Designing a Helical Minibinder for an Ascorbate-Specific EIIA Protein

How can a small helical protein cover an oily patch while accommodating the charges around it? Our target, the ascorbate-specific PTS system EIIA component from Pseudoclavibacter, poses this problem: its site mixes aliphatic and aromatic side chains with arginines, lysines, histidines and an aspartate. All structures here are models, and every gain, loss or tie in binding is computed rather than measured.

Target sequence: MNAQATPELQFDSTSVRLAEHALDWRQAVGQMGELLAERGFAKSGYTSNMVRVIERFGPYVVVGPGVALVHARPGEETIENGLAVITYPEGVGFGHARYDPVRVVVGMTATSASEHLKLIAALAKTFDNDAVLGELIAAASPESLVELLKPRLVAAGLLVA

Starting binder, 68 residues: MIFLSSREAVERLKREFPQMSDEEKREVLKRIMKEHYGLTDEEVDEVLKLVGGRPKNFLNHLLADLEQ

Predicted structure:
């Protein structure tokens, strides 16, 4: 049986933390790395890989108004194709001249280069939209955030309905 | 072939990319994905469908990940 030609992206309410605080982007990325590891999507070294990407290239990880998409290249530290979301109502500075402060940090893991690049392309497009940010910040629970985001992920081809 | 061996080459590409035609932009992205990420033509085509009208943002992510 060929049930999976492409590994499923893992995303549910246990991948979501609402209303967190971070002093700076390093702390926010650390919290995302903890969540990705807790969910079994990545090993602990993935956090330092994500930090290194941001240190080298600055705020390009900010993909839309108030939204950062944090990631690192697939490798030994990646376990599953996974997605996680943490919200920061008070904002976190990532240094983007236009889209700061960041209020939603989206973390992703992928087990192959092609899946990694697909996720980046689809998510960057999805989150270049002010209405999406407002909906995610207003979510009352991790479950409701998942229900808001899932249809967009299905439309982007990242999940199966 | 895209040479990304220096910061000057990467920064030049970032400056020149917005001025390229849509077709030139697609070719640059395709070359980077194939040469530096090892994607097949089919995989590249799948990614490019998702990139759509946002090729500069995608280029920035591609270049950042190559530092790993």
């Amino acid at each position: 049986m060929n049930a999976q030609a492409t590994p499923e992206l893992q995303f549910d309410s246990t991948s979501v933390r609402l209303a967190e605080h971070a002093l700076d982007w390093r702390q926010a990325v650390g919290q995302m790395g903890e969540l990705l590891a807790e969910r079994g999507f990545a090993k602990s070294g993935y956090t330092s890989n994500m930090v290194r990407v941001i240190e080298r290239f600055g705020p390009y990880v900010v993909v839309g108004p108030g939204v950062a998409l944090v990631h690192a290249r697939p490798g030994e530290e990646t376990i599953e194709n996974g997605l996680a979301v943490i919200t920061y109502p008070e904002g976190v500075g990532f240094g983007h001249a236009r889209y700061d402060p960041v209020r939603v940090v989206v973390g992703m893991t992928a087990t192959s280069a092609s899946e990694h690049l697909k996720l980046i392309a689809a998510l960057a497009k999805t989150f270049d939209n002010d209405a999406v940010l407002g909906e995610l910040i207003a979510a009352a629970s991790p479950e409701s955030l998942v229900e808001l985001l899932k249809p967009r992920l299905v439309a982007a081809g990242l999940l199966v309905a | 072939m895209i040479f990304l061996s220096s910061r000057e080459a990467v920064e030049r590409l970032k400056r020149e990319f917005p001025q390229m035609s849509d077709e030139e932009k697609r070719e640059v992205l395709k070359r980077i994905m194939k040469e530096h990420y090892g994607l097949t033509d089919e995989e590249v085509d799948e990614v490019l469908k998702l990139v759509g009208g946002r090729p500069k943002n995608f280029l920035n992510h591609l270049l950042a990940d190559l530092e790993q």

Each round makes replacements in the template, the best design so far. Replaced residues always belong to the binder.

1. We begin with L50K+F58K. L50, in helix 3, rests on target K118 and A122; F58, in helix 4, covers target L117, I120 and A121. Basically, the pair pushes predicted binding sharply downward. No reliable pose emerges, plausibly because two positive charges now face a hydrophobic, lysine-bordered surface.

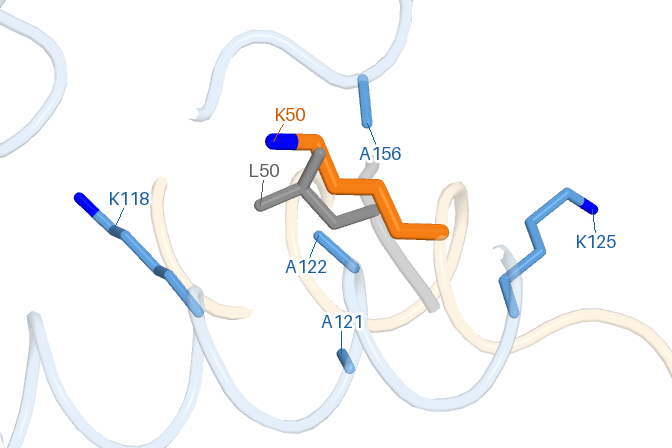
L50K near target K118, A121, A122 and K125, with the old side chain gray, the new one orange and target residues blue. These views use one predicted model apiece and draw its polar contacts as dashes; only those that persist from model to model count as bonds in the text.

2. V47L+F58V alters the same aromatic position along with V47, which touches target L117 and K118 from helix 3. Swap these in and the modelled binder ends up much weaker. Its placement is uncertain, but conserving hydrophobic character appears insufficient when the shapes change.

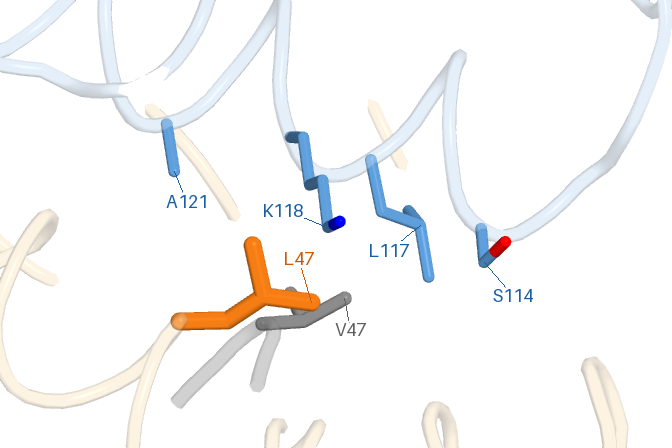
V47L beside target S114, L117, K118 and A121.

3. L66A shortens a helix 4 residue that only grazes target R73. Scoring it suggests better binding, and it enters the template. The backbone of A66 hydrogen-bonds to R73, perhaps because the smaller side chain allows a closer approach.

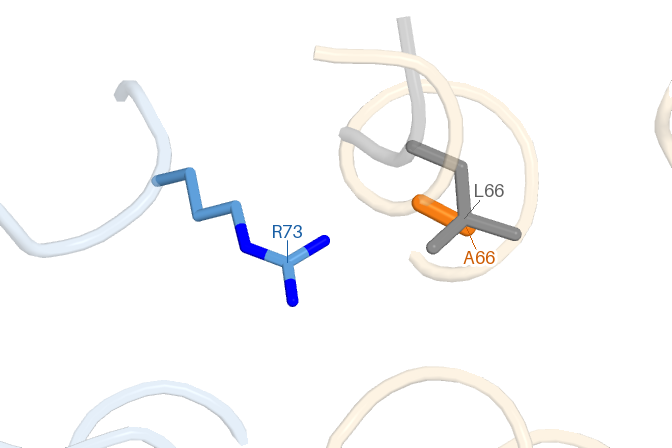
L66A beside target R73.

4. In E43R+N60Y, E43 of helix 3 lies against target S114, while N60 of helix 4 brushes target Y60. The pair is predicted to weaken binding and is dropped. R43 still meets S114 and the two tyrosines pack together, but binder E46 stops packing on target K118. Arginine near that lysine may be unfavorable, though neither replacement is tested alone.

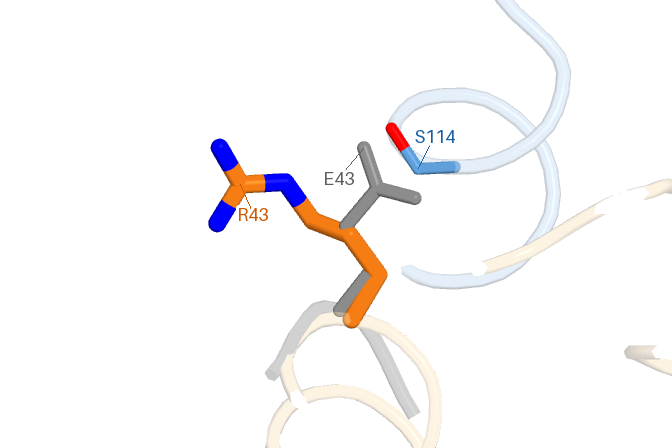
E43R beside target S114.

5. F58A+L63Y removes the ring over target L117, I120 and A121 and enlarges L63, a helix 4 residue that skims target F57. Basically, this drives computed binding far downward. A58 scarcely reaches the target, Y63 finds no lasting partner, and binder R54 loses its salt bridge to target D128. Alanine probably leaves the hydrophobic patch underfilled.

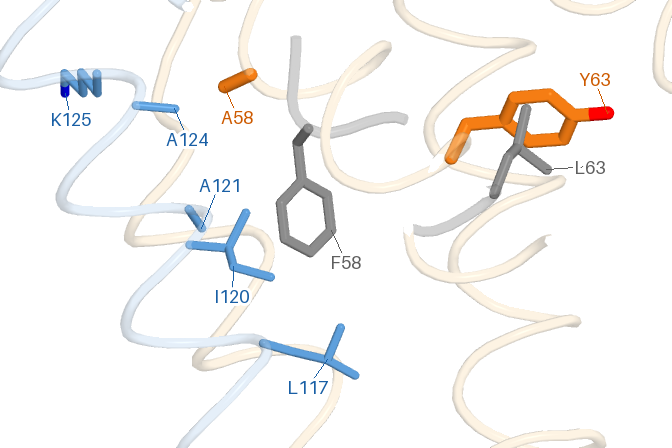
F58A+L63Y, with target L117, I120, A121, A124 and K125.

6. L39I+E46D changes a loop leucine touching target A113, S114 and L117, and a helix 3 glutamate paired with target K118. Swap these in and predicted binding stays about level, so the template stands. I39 retains A113 and S114, while D46 keeps the salt bridge. Similar size and unchanged charge likely explain the tolerance.

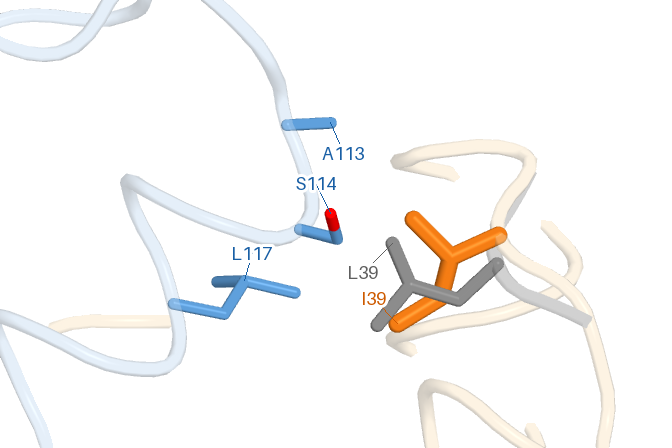
L39I beside target A113, S114 and L117.

7. R7F+F58Y replaces a helix 1 arginine near the like-charged target R56 and adds a hydroxyl to the ring over target L117, I120 and A121. Scoring suggests roughly unchanged binding, and neither is retained. F7 makes no stable contact. Y58 still covers I120 and A121 and hydrogen-bonds to the L117 backbone, so either ring seems to serve.

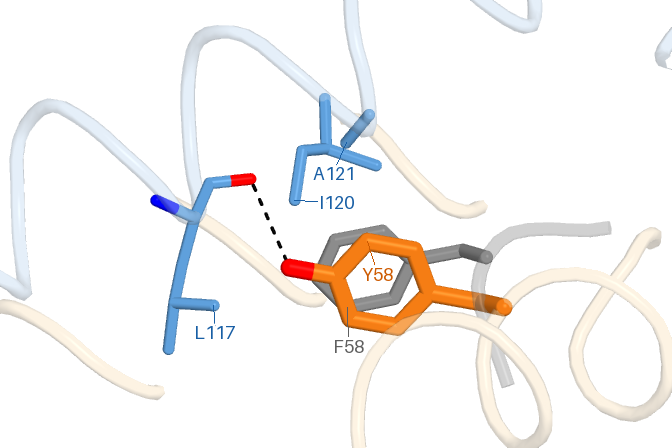
F58Y beside target L117, I120 and A121.

8. H36Y+E46Q+F58V involves the helix 2 residue whose backbone bonds to target R73, the partner of target K118, and the ring on the hydrophobic patch. The combination greatly weakens predicted binding. Y36 preserves the backbone bond, but Q46 trades the salt bridge for a hydrogen bond and V58 reaches only target A121. Lost charge pairing and lost coverage may both contribute.

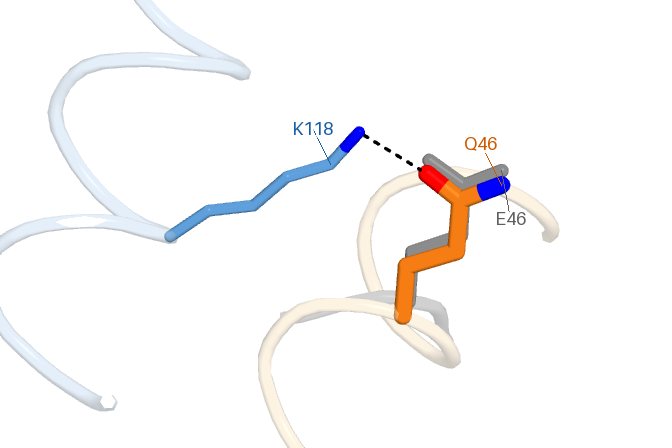
E46Q beside target K118.

9. L39K+E46F+L63W changes the loop leucine on target A113, S114 and L117, the glutamate on target K118, and the leucine skimming target F57. Basically, computed binding moves steeply downward. The model finds no convincing pose. Putting charge in a nonpolar contact while removing a salt bridge is a plausible cause.

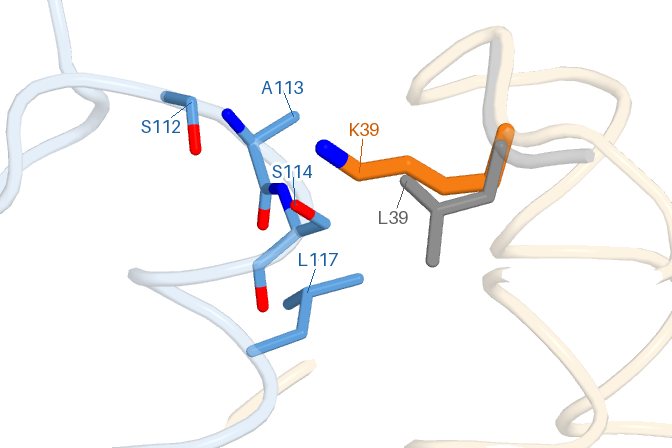
L39K laid onto the earlier design's pose, with target S112, A113, S114 and L117.

10. L39F changes only that loop leucine, which sits against target A113, S114 and L117. Swap it in and the binder is expected to be far weaker. F39 misses A113, and binder M33, H36 and E43 lose contacts with target L117, R73 and S114, respectively. The ring seems too bulky for a space that accepts leucine or isoleucine.

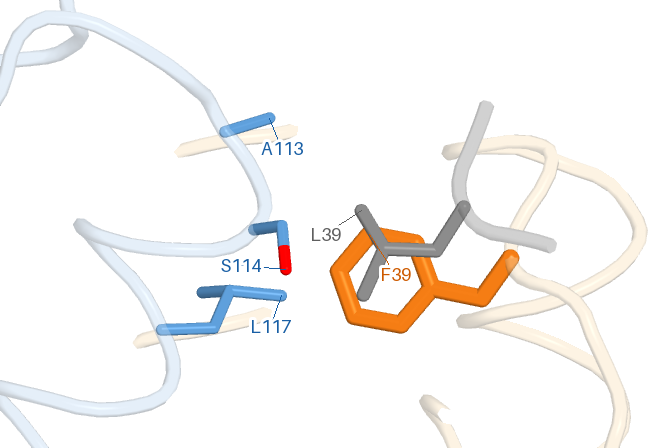
L39F beside target A113, S114 and L117.

11. H36Q+L39K alters the residue backbone-bonded to target R73 and, again, the leucine on target A113, S114 and L117. Scoring suggests much poorer binding, with no trustworthy pose. Both designs carrying K39 behave this way, which casts suspicion on the lysine without isolating it.

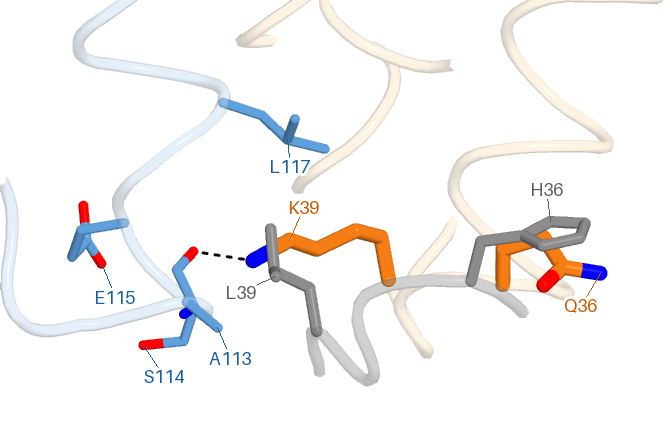
L39K+H36Q, with target A113, S114, E115 and L117.

12. E8A+E67N removes two carboxylates. E8, in helix 1, has no regular target partner; E67, in helix 4, forms a salt bridge with target R56 and rests on target F57. The pair improves predicted binding and joins the template. N67 keeps the F57 contact and bonds to R56 through its backbone, while A8 remains outside the interface. This salt bridge appears dispensable, though the contacts do not explain the gain.

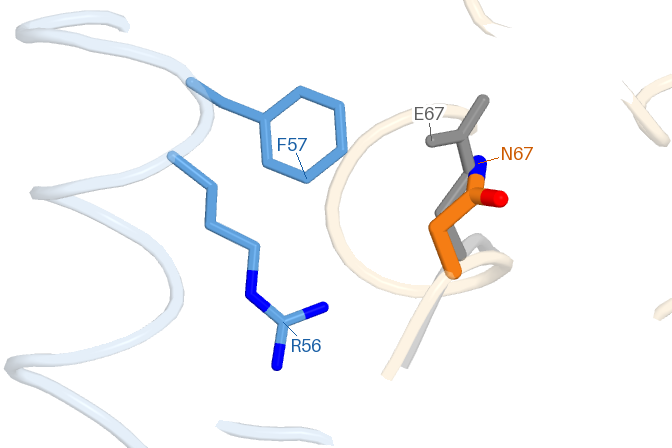
E67N beside target R56 and F57.

13. F17I changes a helix 1 residue with no steady hold on the target. Basically, it sends modelled binding far downward. I17 makes no lasting contact either, yet binder R54 leaves target D128 and binder H61 shifts from target Y60 to V61 and L69. F17 may support the fold that positions these residues.

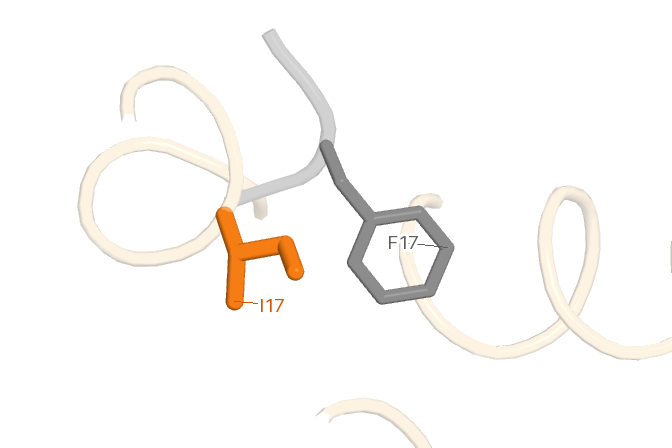
F17I, with no target residue close enough to draw.

14. In V44A+P55I+D65G, V44 of helix 3 and P55 of helix 4 lack steady target contacts. D65, also in helix 4, hydrogen-bonds to target H71 and H116 and, through its backbone, to R73. Swap in all three and the predicted binder ends up stronger, becoming the template. G65 keeps only the backbone bond, A44 and I55 stay off the target, and binder R54 gains packing on target A124 and K125. The helix may seat better, but no single replacement can take the credit.

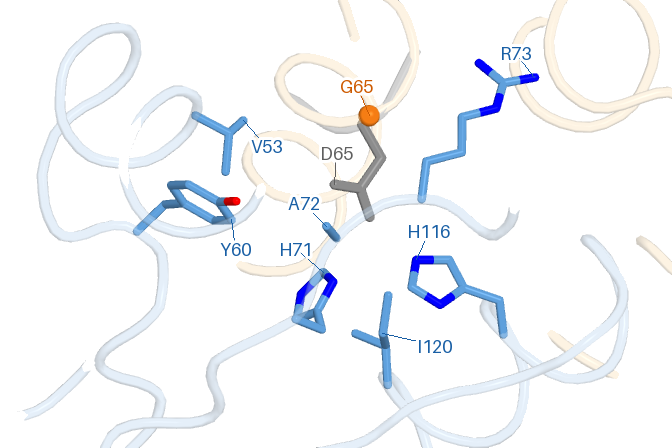
D65G among target H71, A72, R73 and H116.

15. Y37L+N67F changes a helix 2 tyrosine lying on target R73, A113 and L117, and the asparagine beside target R56 and F57. Scoring suggests far poorer binding. L37 barely reaches A113 and L117, F67 does not pack on F57, and the backbone bonds from binder H36 to target R73 and binder H61 to target Y60 disappear. Leucine may be too short to span what tyrosine covers.

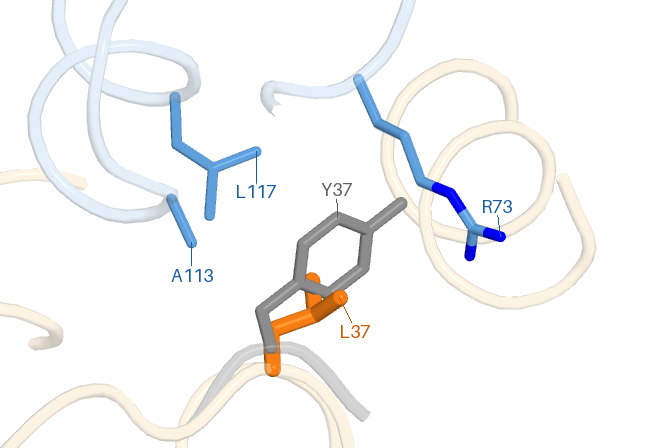
Y37L beside target R73, A113 and L117.

16. E43S shortens the helix 3 side chain resting on target S114. It has essentially no effect on predicted binding, and the template keeps E43. S43 hardly touches S114, implying that this contact contributes little.

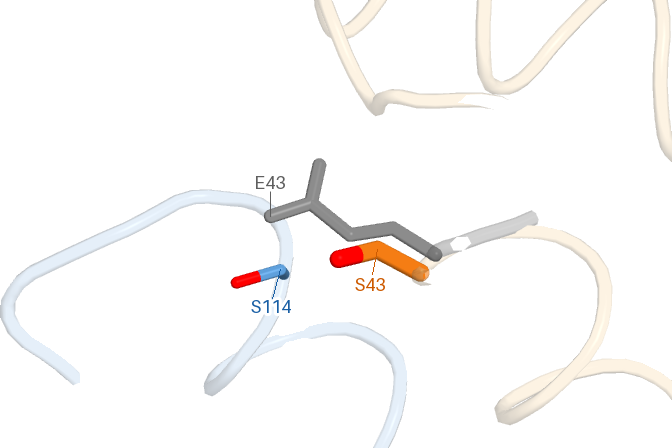
E43S beside target S114.

17. L13M+N57L changes L13, a helix 1 residue outside the interface, and N57, which lightly touches target Y60, V62, V63 and A124 from helix 4. Basically, the pair pushes computed binding upward, and both are kept. M13 stays off the target, while L57 packs on V63. Leucine plausibly suits this nonpolar spot better than an amide, although M13 could help indirectly.

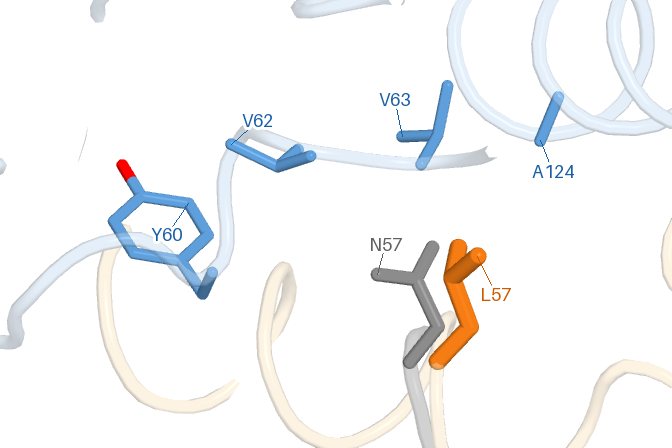
N57L beside target Y60, V62, V63 and A124.

The best design overall carries E8A+L13M+V44A+P55I+N57L+D65G+L66A+E67N. It is predicted to bind far better than the starting design, with a confidently modelled interface.

Final binder: MIFLSSRAAVERMKREFPQMSDEEKREVLKRIMKEHYGLTDEEADEVLKLVGGRIKLFLNHLLAGANQ

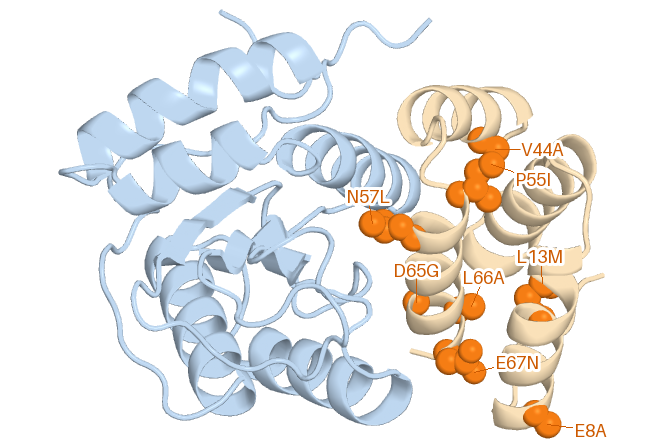
The final complex, with the target pale blue, the binder pale orange and side chains that differ from the start as orange spheres.

What does this target want? The predictions favor close hydrophobic coverage of its L117, I120 and A121. On the binder, that means phenylalanine or tyrosine at 58 and leucine or isoleucine at 39, supported by M33, Y37, V47, L50 and L62. Leucine at 57 extends the coverage to target V63.

Around this patch, the favored designs keep an acidic residue at 46 for target K118, R54 for target D128, and H61 against target Y60 and H71. They carry small residues at 65 and 66 and asparagine at 67, with binder backbone at 36 and 65 bonding to target R73.

The predictions argue against a small or charged residue at 58, a ring or lysine at 39, and shortening Y37, although most of that evidence comes from combined replacements. They also favor keeping binder F17, which appears to matter without making any steady contact with the target.